The target is a NUDIX domain-containing protein from Cytophagales.

Target sequence: MEESVQNIYGHRLRIRACGICIEDNTILMVNHLGITPHHFWAPPGGGIEFGESAPDCLIREFKEETGLDIEVCDFLFGCEFMKHPLHAIELFFQVKMVGGVLKKGTDPESGEDQIIKDVAFIGWKQLDELKSEEIHGIFQIPKEKCEISQLRGYFKL

Starting minibinder sequence: MEEEEEEEDKERLLRLFLAMAEENGIPPEEAREIFEELYDAMNVDDPQDYFFFYQYAKDLLREIRRRRRR

The two are predicted to dock like this:
């Protein structure tokens, strides 16, 4: 490659939209086990594409990752991940499930053979039992993890 | 050994990257070169690092595809 990938695309800000979906005292999470050597749970979301609004990105990503149809509600907070050469901003919105069928991680017959297969509503007690490195850093910010939907501001991971 | 675990994790991530590259029409040989450059540039220590690396890699492959369609 004549010019390195880092020179072309490095030092570029990436913006992701993420959704906080809470139902009956549980939160929707995606386990990225196949991507990481151990469990890593994070809210669903993904990169905003050029010409796409953050709400439209969320609707698209939620359908892809979870099978659910959603309504995008209020903006909650933002966070920033910076570790050279990566720089990402994540925008967290409250979302409400309005349809669809939850796929990965809620089907007992799926087993444990896929890299992103655990999509599930997780209880707060269960979430508290995870090691800090096994969950997205945003859950270290509020005093209690169950207060994540009340979090406001801009944070650095 | 720590080196063996790291190599196994790298190979797993490479397989994911190659699958994404195929979806974006990028030849596997080229995708390997891109992956190696990104991986060498980042000190991937904890699960959150791997998570963000994956997200970045996905966006990068889409951008490369986008630029080449012109």
């Amino acid at each position: 490659m004549e010019e390195s990938v880092q020179n072309i695309y490095g030092h570029r800000l990436r913006i992701r939209a993420c959704g906080i979906c809470i139902e009956d005292n549980t939160i929707l999470m995606v386990n990225h086990l196949g991507i990481t050597p151990h469990h890593f749970w994070a809210p669903p979301g993904g990169g905003i594409e050029f010409g796409e609004s953050a709400p439209d990105c969320l609707i698209r990503e939620f359908k892809e990752e979870t099978g659910l149809d959603i309504e995008v509600c209020d903006f909650l907070f933002g966070c920033e991940f910076m570790k050279h050469p990566l720089h990402a901003i994540e925008l967290f919105f409250q979302v409400k499930m309005v349809g669809g069928v939850l796929k990965k991680g809620t089907d007992p017959e799926s087993g444990e053979d896929q890299i992103i297969k655990d999509v599930a509503f997780i209880g707060w007690k269960q979430l508290d039992e995870l090691k800090s490195e096994e969950i997205h850093g945003i859950f270290q910010i509020p005093k209690e993890k169950c207060e994540i939907s009340q979090l406001r501001g801009y944070f650095k991971l | 050994m720590e080196e063996e675990e790291e190599e196994e994790d790298k190979e797993r991530l490479l397989r994911l990257f190659l699958a994404m590259a195929e979806e974006n029409g990028i030849p596997p040989e080229e995708a390997r070169e891109i992956f190696e450059e990104l991986y060498d540039a980042m000190n991937v220590d904890d699960p959150q690092d791997y998570f963000f690396f994956y997200q970045y890699a996905k966006d990068l492959l889409r951008e490369i595809r986008r630029r080449r369609r012109r």

All structures and binding effects described here are predicted by computation, and none has been measured.

## Variant 1: L38F and I64L

Here L38F with I64L keeps predicted binding steady. On binder helix 2, Leu38 rests against target Val5, and the larger phenylalanine also reaches target Tyr9, Pro85 and Leu86. On helix 3, the new Leu64 gives up target Tyr9 and only grazes Ile8. Gain and loss may cancel, and the starting design remains the parent sequence.

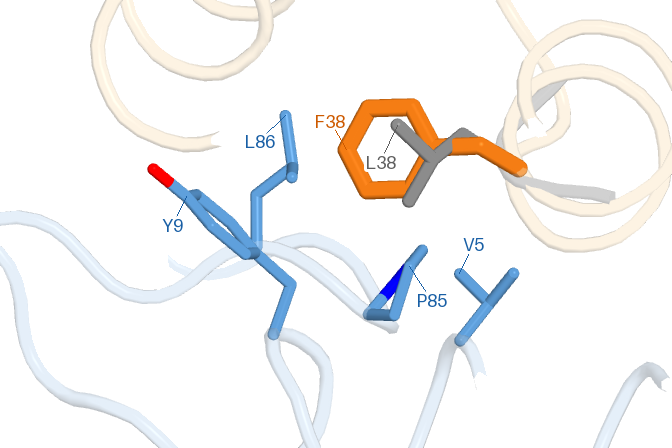
L38F beside target Val5, Tyr9, Pro85 and Leu86, with the old side chain gray, the new one orange and target residues blue. Here and below, any dashes link polar atoms that lie close in one sampled model; some don't hold up in repeat predictions, and the text doesn't count them.

## Variant 2: L16A and A41L

With L16A and A41L, the modelled association seems to hold. Shortening Leu16 on binder helix 1 loses target Ile35 but keeps Ile115, while position 41 on helix 2 trades target Pro85 for Gln6. Both sites appear to tolerate a different nonpolar side chain, but neither substitution is kept.

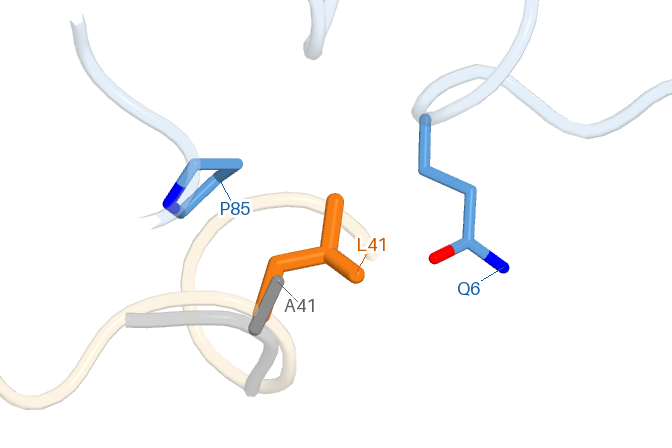
A41L with target Gln6 and Pro85.

## Variant 3: F52Y

F52Y likely leaves complex formation unaffected in the model. Phe52, on binder helix 3, sits among target Phe81, Ala88, Glu90 and Leu157. Tyrosine preserves that packing and adds hydrogen bonds to target Glu90 and His136, which may only repay the cost of taking its hydroxyl out of water. The parent sequence keeps phenylalanine.

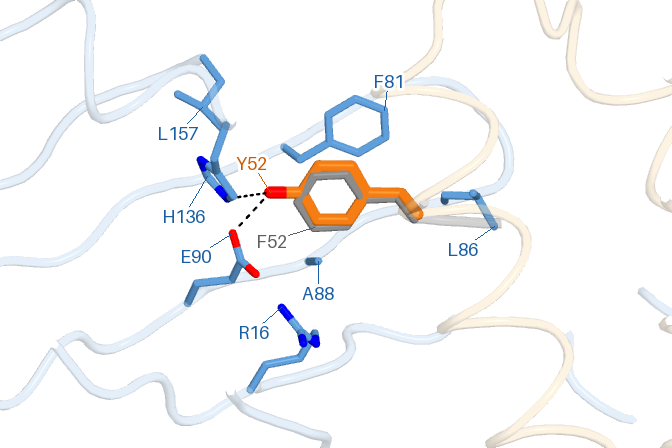
F52Y among target Phe81, Ala88, Glu90, His136 and Leu157.

## Variant 4: R12H and Y50W

Predicted binding by the R12H and Y50W variant resembles that of the parent sequence. On binder helix 1, His12 keeps the arginine's contact with target Gly34, hydrogen bonds to its backbone and reaches Pro37. On helix 3, Trp50 adds target His38 to the tyrosine's partners, Thr36 and Pro37. Binder Phe51 and Gln55 lose some packing, perhaps offsetting these gains, and the pair is set aside.

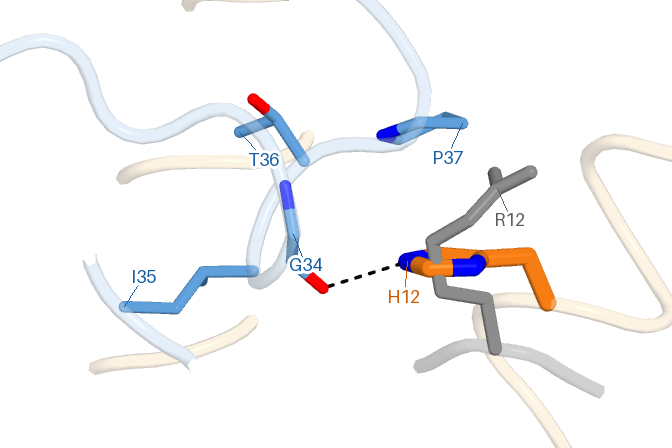
R12H along the target loop from Gly34 to Pro37.

## Variant 5: L13F and I34V

The model says L13F with I34V leaves the strength of the interface intact. Binder position 13, on helix 1, only brushes target Ile35 with either side chain. On helix 2, trimming Ile34 to valine keeps target Val5 but loses Met1, and binder Glu37 lets go of target Ser4. These contacts near the target's N-terminus seem to contribute little. The parent sequence is unchanged.

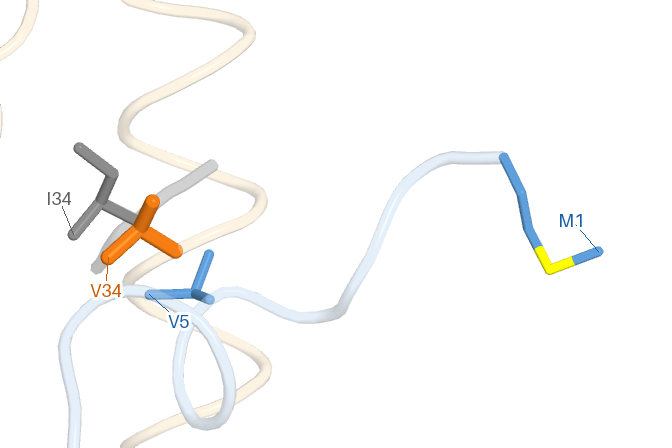
I34V with target Met1 and Val5.

## Variant 6: Q48M and F53D

Assessed with Q48M and F53D, the binder is predicted to underperform the parent sequence. On helix 3, Gln48 lies against target Phe40 and hydrogen bonds to the Gly137 backbone, while binder Phe53 lightly touches target Leu86. The variant cannot be placed reliably, so its contacts are unknown. Methionine would forfeit the hydrogen bond, and a charge replacing Phe53 could disturb the binder's own packing. Both are dropped.

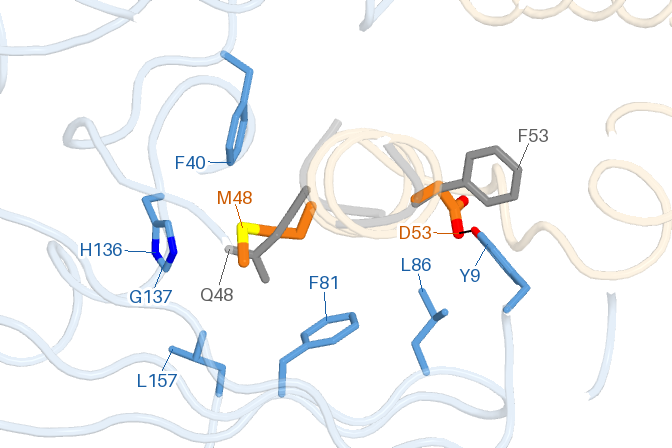
Q48M and F53D with target Phe40, Leu86 and Gly137.

## Variant 7: Y50Q and F51S

Here Y50Q with F51S lowers predicted binding. In the parent sequence, Tyr50 covers target Thr36 and Pro37, and binder Phe51 nestles among target Arg16, His32, Phe40 and Ala42. No dependable docking emerges for the variant, which is discarded. Replacing adjacent rings with smaller polar groups plausibly removes much buried surface, though the two effects cannot be separated.

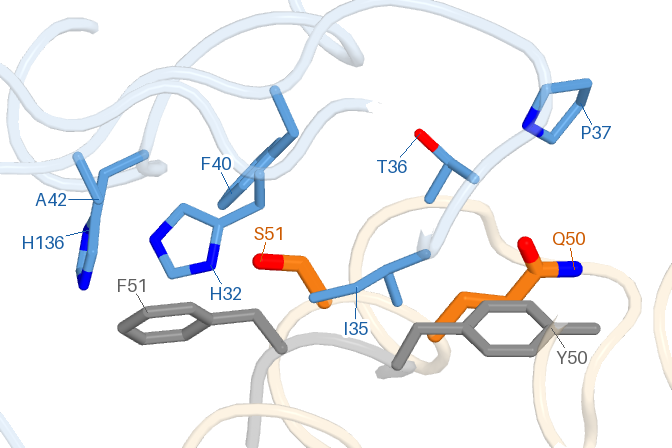
F51S and Y50Q with target His32, Thr36, Pro37, Phe40 and Ala42.

## Variant 8: L13F

With L13F alone, the computed association seems to hold. As in variant 5, binder Phe13 makes the same glancing contact with target Ile35 that leucine does. The extra bulk finds no new partner and is not carried forward.

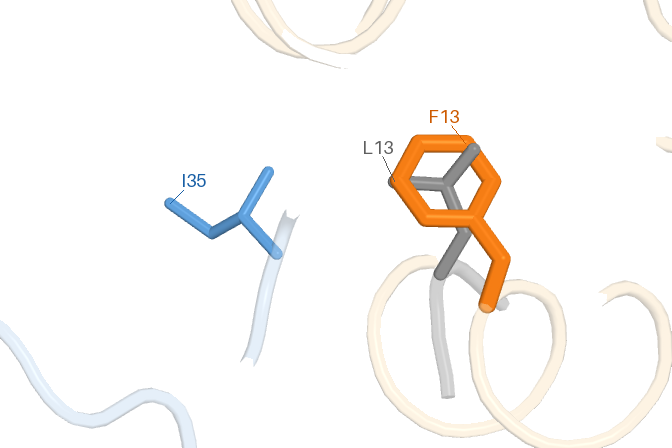
L13F near target Ile35.

## Variant 9: E37Y and D59R

E37Y with D59R likely favors complex formation, according to the prediction. On binder helix 2, Glu37 hydrogen bonds to target Ser4 and the Val5 backbone, whereas the tyrosine lies against target Gln6 and Tyr9. On helix 3, Arg59 keeps the aspartate's contact with target Arg14, despite the like charge, and reaches far enough to hydrogen bond to the target Ile48 backbone. Binder Glu63 also gains a salt bridge to target Arg14.

Aromatic packing and the rearranged polar contacts could both contribute. The pair enters the parent sequence.

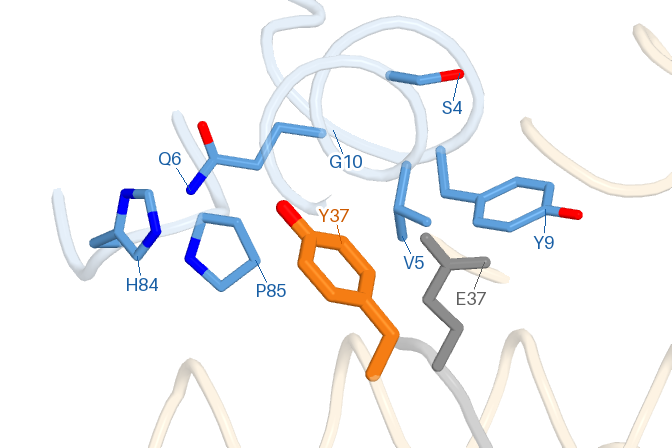
E37Y beside target Ser4, Val5, Gln6 and Tyr9.

## Variant 10: Y37M

Predicted binding by the Y37M variant trails that of the new parent sequence. Methionine contacts target Glu2 and Val5 instead of Gln6 and Tyr9. Binder Ile34 also loses target Tyr9, and binder Tyr56 loses target Arg12. This single substitution shows that Tyr37 matters in the model, perhaps because it seats the target helix in a way a flexible chain cannot. Tyrosine stays.

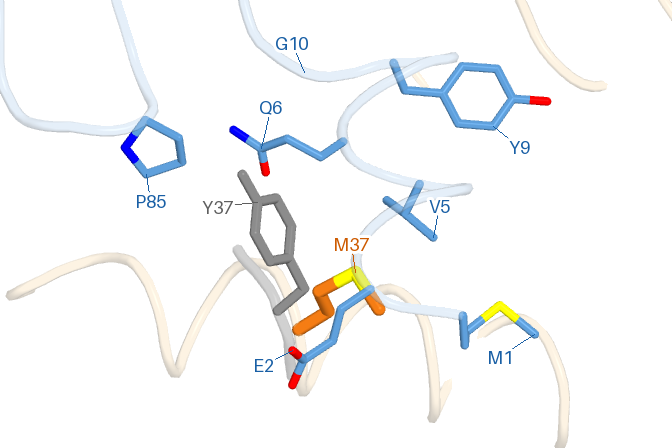
Y37M with target Glu2, Val5, Gln6 and Tyr9.

## Variant 11: L16Q and Y56W

The model says L16Q with Y56W greatly weakens the interface. Polar Gln16 only skims target Gly34 and Ile35, where leucine packs against Ile35 and Ile115. On binder helix 3, Trp56 contacts target Tyr9, Arg14 and Leu86, but lacks the tyrosine's contact with Arg12 and its hydrogen bond to the Tyr9 backbone. Losing either the nonpolar patch or that bond could be costly, and neither substitution is kept.

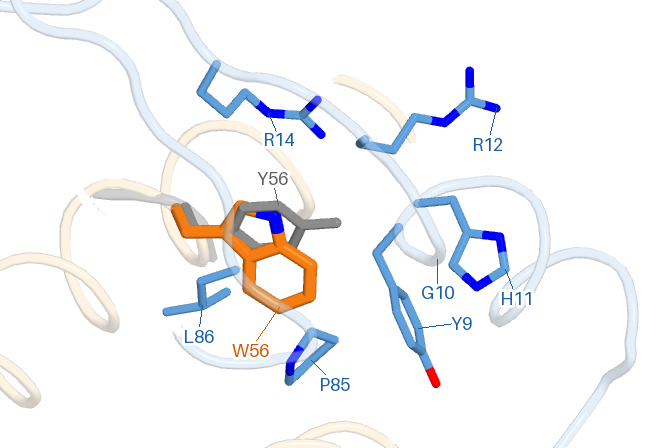
Y56W among target Tyr9, Arg12, Arg14 and Leu86.

## Variant 12: Y50H and Y56M

Assessed with Y50H and Y56M, the binder falls below the parent sequence in predicted binding. His50 retains target Thr36 and Pro37. Binder Met56 keeps target Arg14 and Leu86 but loses Arg12 and the bond to the Tyr9 backbone, and the salt bridge from binder Glu63 to target Arg14 disappears. The contacts point toward position 56, although the more polar histidine may share the blame. Both tyrosines remain.

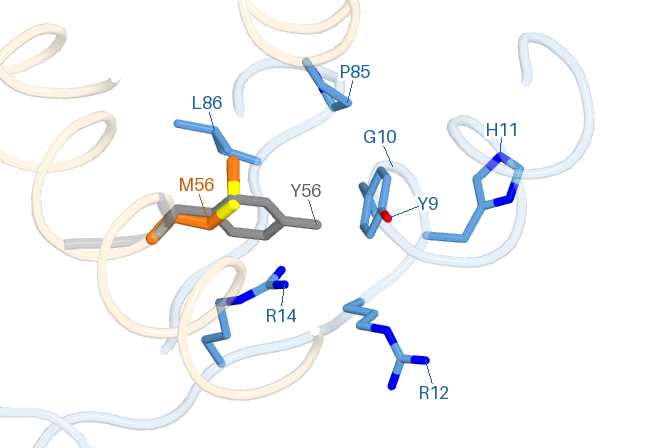
Y56M among target Tyr9, Arg12, Arg14 and Leu86.

## Variant 13: L16V and Y50L

Here L16V with Y50L keeps computed binding steady. Binder Val16 holds target Ile115 without Ile35, and binder Leu50 holds target Thr36 without Pro37. Smaller nonpolar residues seem sufficient, so position 50 apparently does not require a ring. The parent sequence stands.

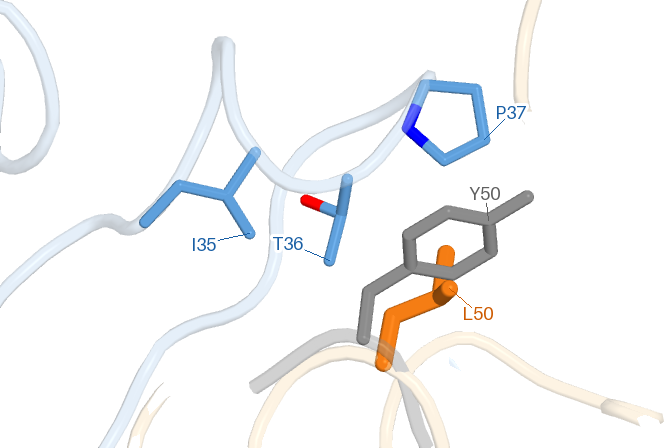
Y50L beside target Ile35, Thr36 and Pro37.

## Variant 14: Y37F and Q55K

With Y37F and Q55K, the predicted association seems to deteriorate. Lacking the hydroxyl, binder Phe37 keeps target Gln6 but loses Tyr9. On helix 3, Gln55 hydrogen bonds to target Arg16; lysine instead pairs with target Glu65 while bringing positive charge near Arg16 and Lys117. Repulsion, reduced packing or both may outweigh the new salt bridge, and the pair is dropped.

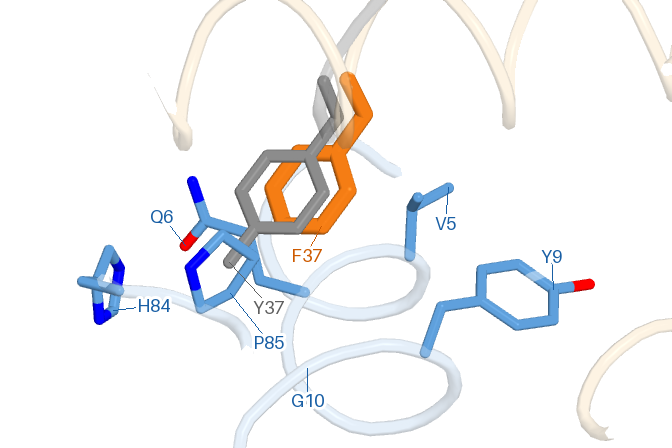
Y37F with target Gln6 and Tyr9.

## Variant 15: D45I and E63R

D45I with E63R is predicted to strongly disfavor complex formation. Position 45, in the binder loop before helix 3, has only marginal contact with target Lys83 either way. On helix 3, Glu63 bridges target Arg12 and Arg14, and arginine replaces both salt bridges with a like charge against Arg12. Binder Arg62 and Arg66 also lose their pairing with target Glu49. Charge reversal is the likelier cause, though isoleucine might also strain the loop. Neither is retained.

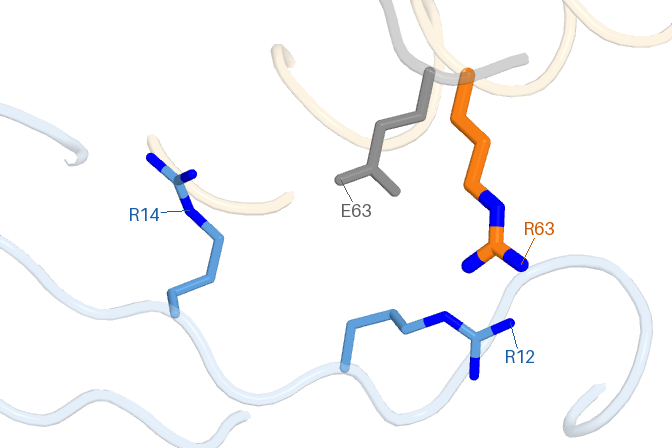
E63R facing target Arg12 and Arg14.

## Variant 16: D9A and E63L

Modelled binding by the D9A and E63L variant trails that of the parent sequence. On binder helix 1, Ala9 touches target Pro37 as aspartate does. Binder Leu63 leans on target Arg12 but cannot form either salt bridge. A milder loss than in variant 15 fits the idea that removing the acid costs less than reversing its charge, although each variant carries a second substitution. This pair is also discarded.

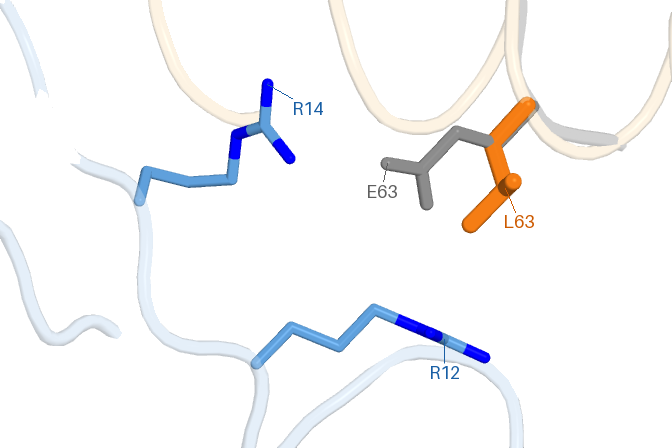
E63L facing target Arg12 and Arg14.

## Variant 17: R12T

The model says R12T strengthens the interface. Binder Arg12 scarcely reaches target Gly34 in the parent sequence, whereas threonine fits against target Thr36 and Pro37. Binder Leu16 and Ala19 gain target Gln114, and binder Asp9 shifts from target Pro37 to Thr36, although binder Pro47 loses target Thr36 and Phe40.

Histidine also reaches target Pro37 in variant 4, in a different background and without benefit, so threonine's compact shape may be what lets helix 1 settle. R12T joins the parent sequence.

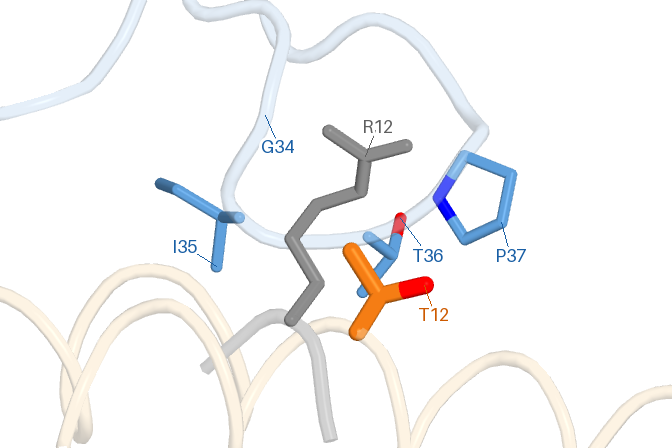
R12T along target Gly34, Ile35, Thr36 and Pro37.

## Variant 18: D9N and P47L

Assessed with D9N and P47L, the binder is predicted to outperform the parent sequence. Asn9 keeps the aspartate's contact with target Thr36. At the start of binder helix 3, Pro47 touches only target Glu133, while leucine also reaches Thr36, His38, Phe40 and Glu134. Farther along, binder Tyr54 hydrogen bonds to target Asp113, and binder Arg62 and Arg66 pair with target Glu49.

Leucine filling the space between target loops is an appealing explanation, but neither substitution is tested alone. Both are carried forward.

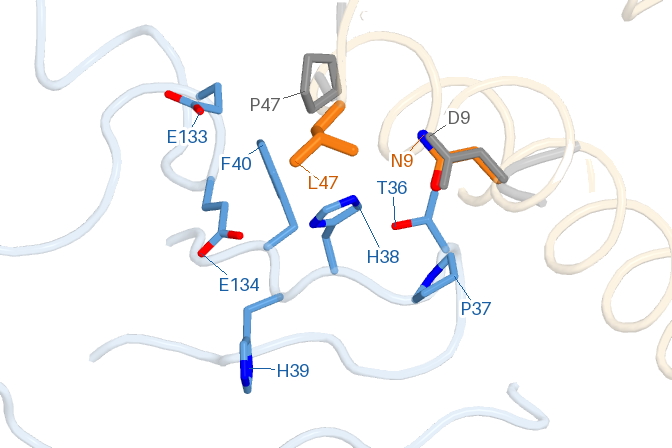
P47L and D9N with target Thr36, His38, Phe40, Glu133 and Glu134.

## Variant 19: F52Y and Q55L

Here F52Y with Q55L keeps predicted binding steady. Binder Tyr52 again preserves the phenylalanine's packing and adds hydrogen bonds to target Glu90 and His136. Binder Leu55 stays against target Arg16 but loses the glutamine's hydrogen bond. Since F52Y alone is neutral in variant 3, that bond appears dispensable. Neither substitution is adopted.

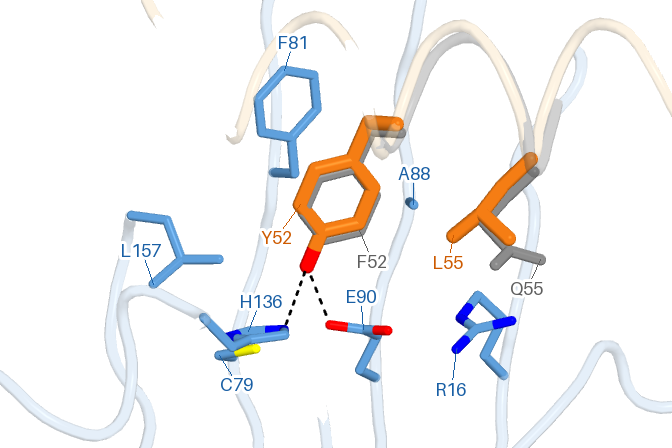
F52Y and Q55L with target Arg16, Phe81, Glu90 and His136.

## What the predictions favor

The best design is variant 18, which carries D9N, R12T, E37Y, P47L and D59R and is predicted to bind far better than the starting design.

Final sequence: MEEEEEEENKETLLRLFLAMAEENGIPPEEAREIFEYLYDAMNVDDLQDYFFFYQYAKRLLREIRRRRRR

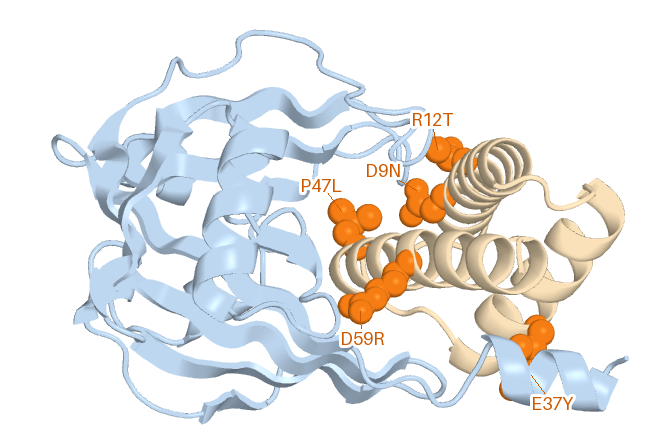
The whole final complex, with the target pale blue, the binder pale orange and side chains that differ from the start as orange spheres.

Binder helix 3 carries most of the modelled interface. The predictions favor phenylalanine at 51 against target His32, Phe40 and Ala42, and either phenylalanine or tyrosine at 52 against target Phe81, Ala88 and Leu157. They favor tyrosine at 56, bonded to the target Tyr9 backbone, and an acid at 63 facing target Arg12 and Arg14. Binder Leu47 supplies nonpolar bulk near target Phe40, and binder Arg59 reaches the target Ile48 backbone and Glu49. Apart from position 52, these preferences are inferred from paired substitutions.

The clearest evidence comes from the flanking helices, where single substitutions favor binder Thr12 against target Thr36 and Pro37, and binder Tyr37 against target Tyr9. Binder positions 16 and 50 accept hydrophobic side chains of several sizes, and position 55 accepts glutamine or leucine.

The predictions disfavor variants that replace binder Tyr56 or Glu63, make positions 16, 50 or 51 more polar, put lysine at 55 near target Arg16, or combine Q48M with F53D. Extra bulk at binder positions 13, 38 or 41 brings no evident gain, and neither do extra hydrogen bonds at 52, so a new contact does not by itself mean stronger predicted binding.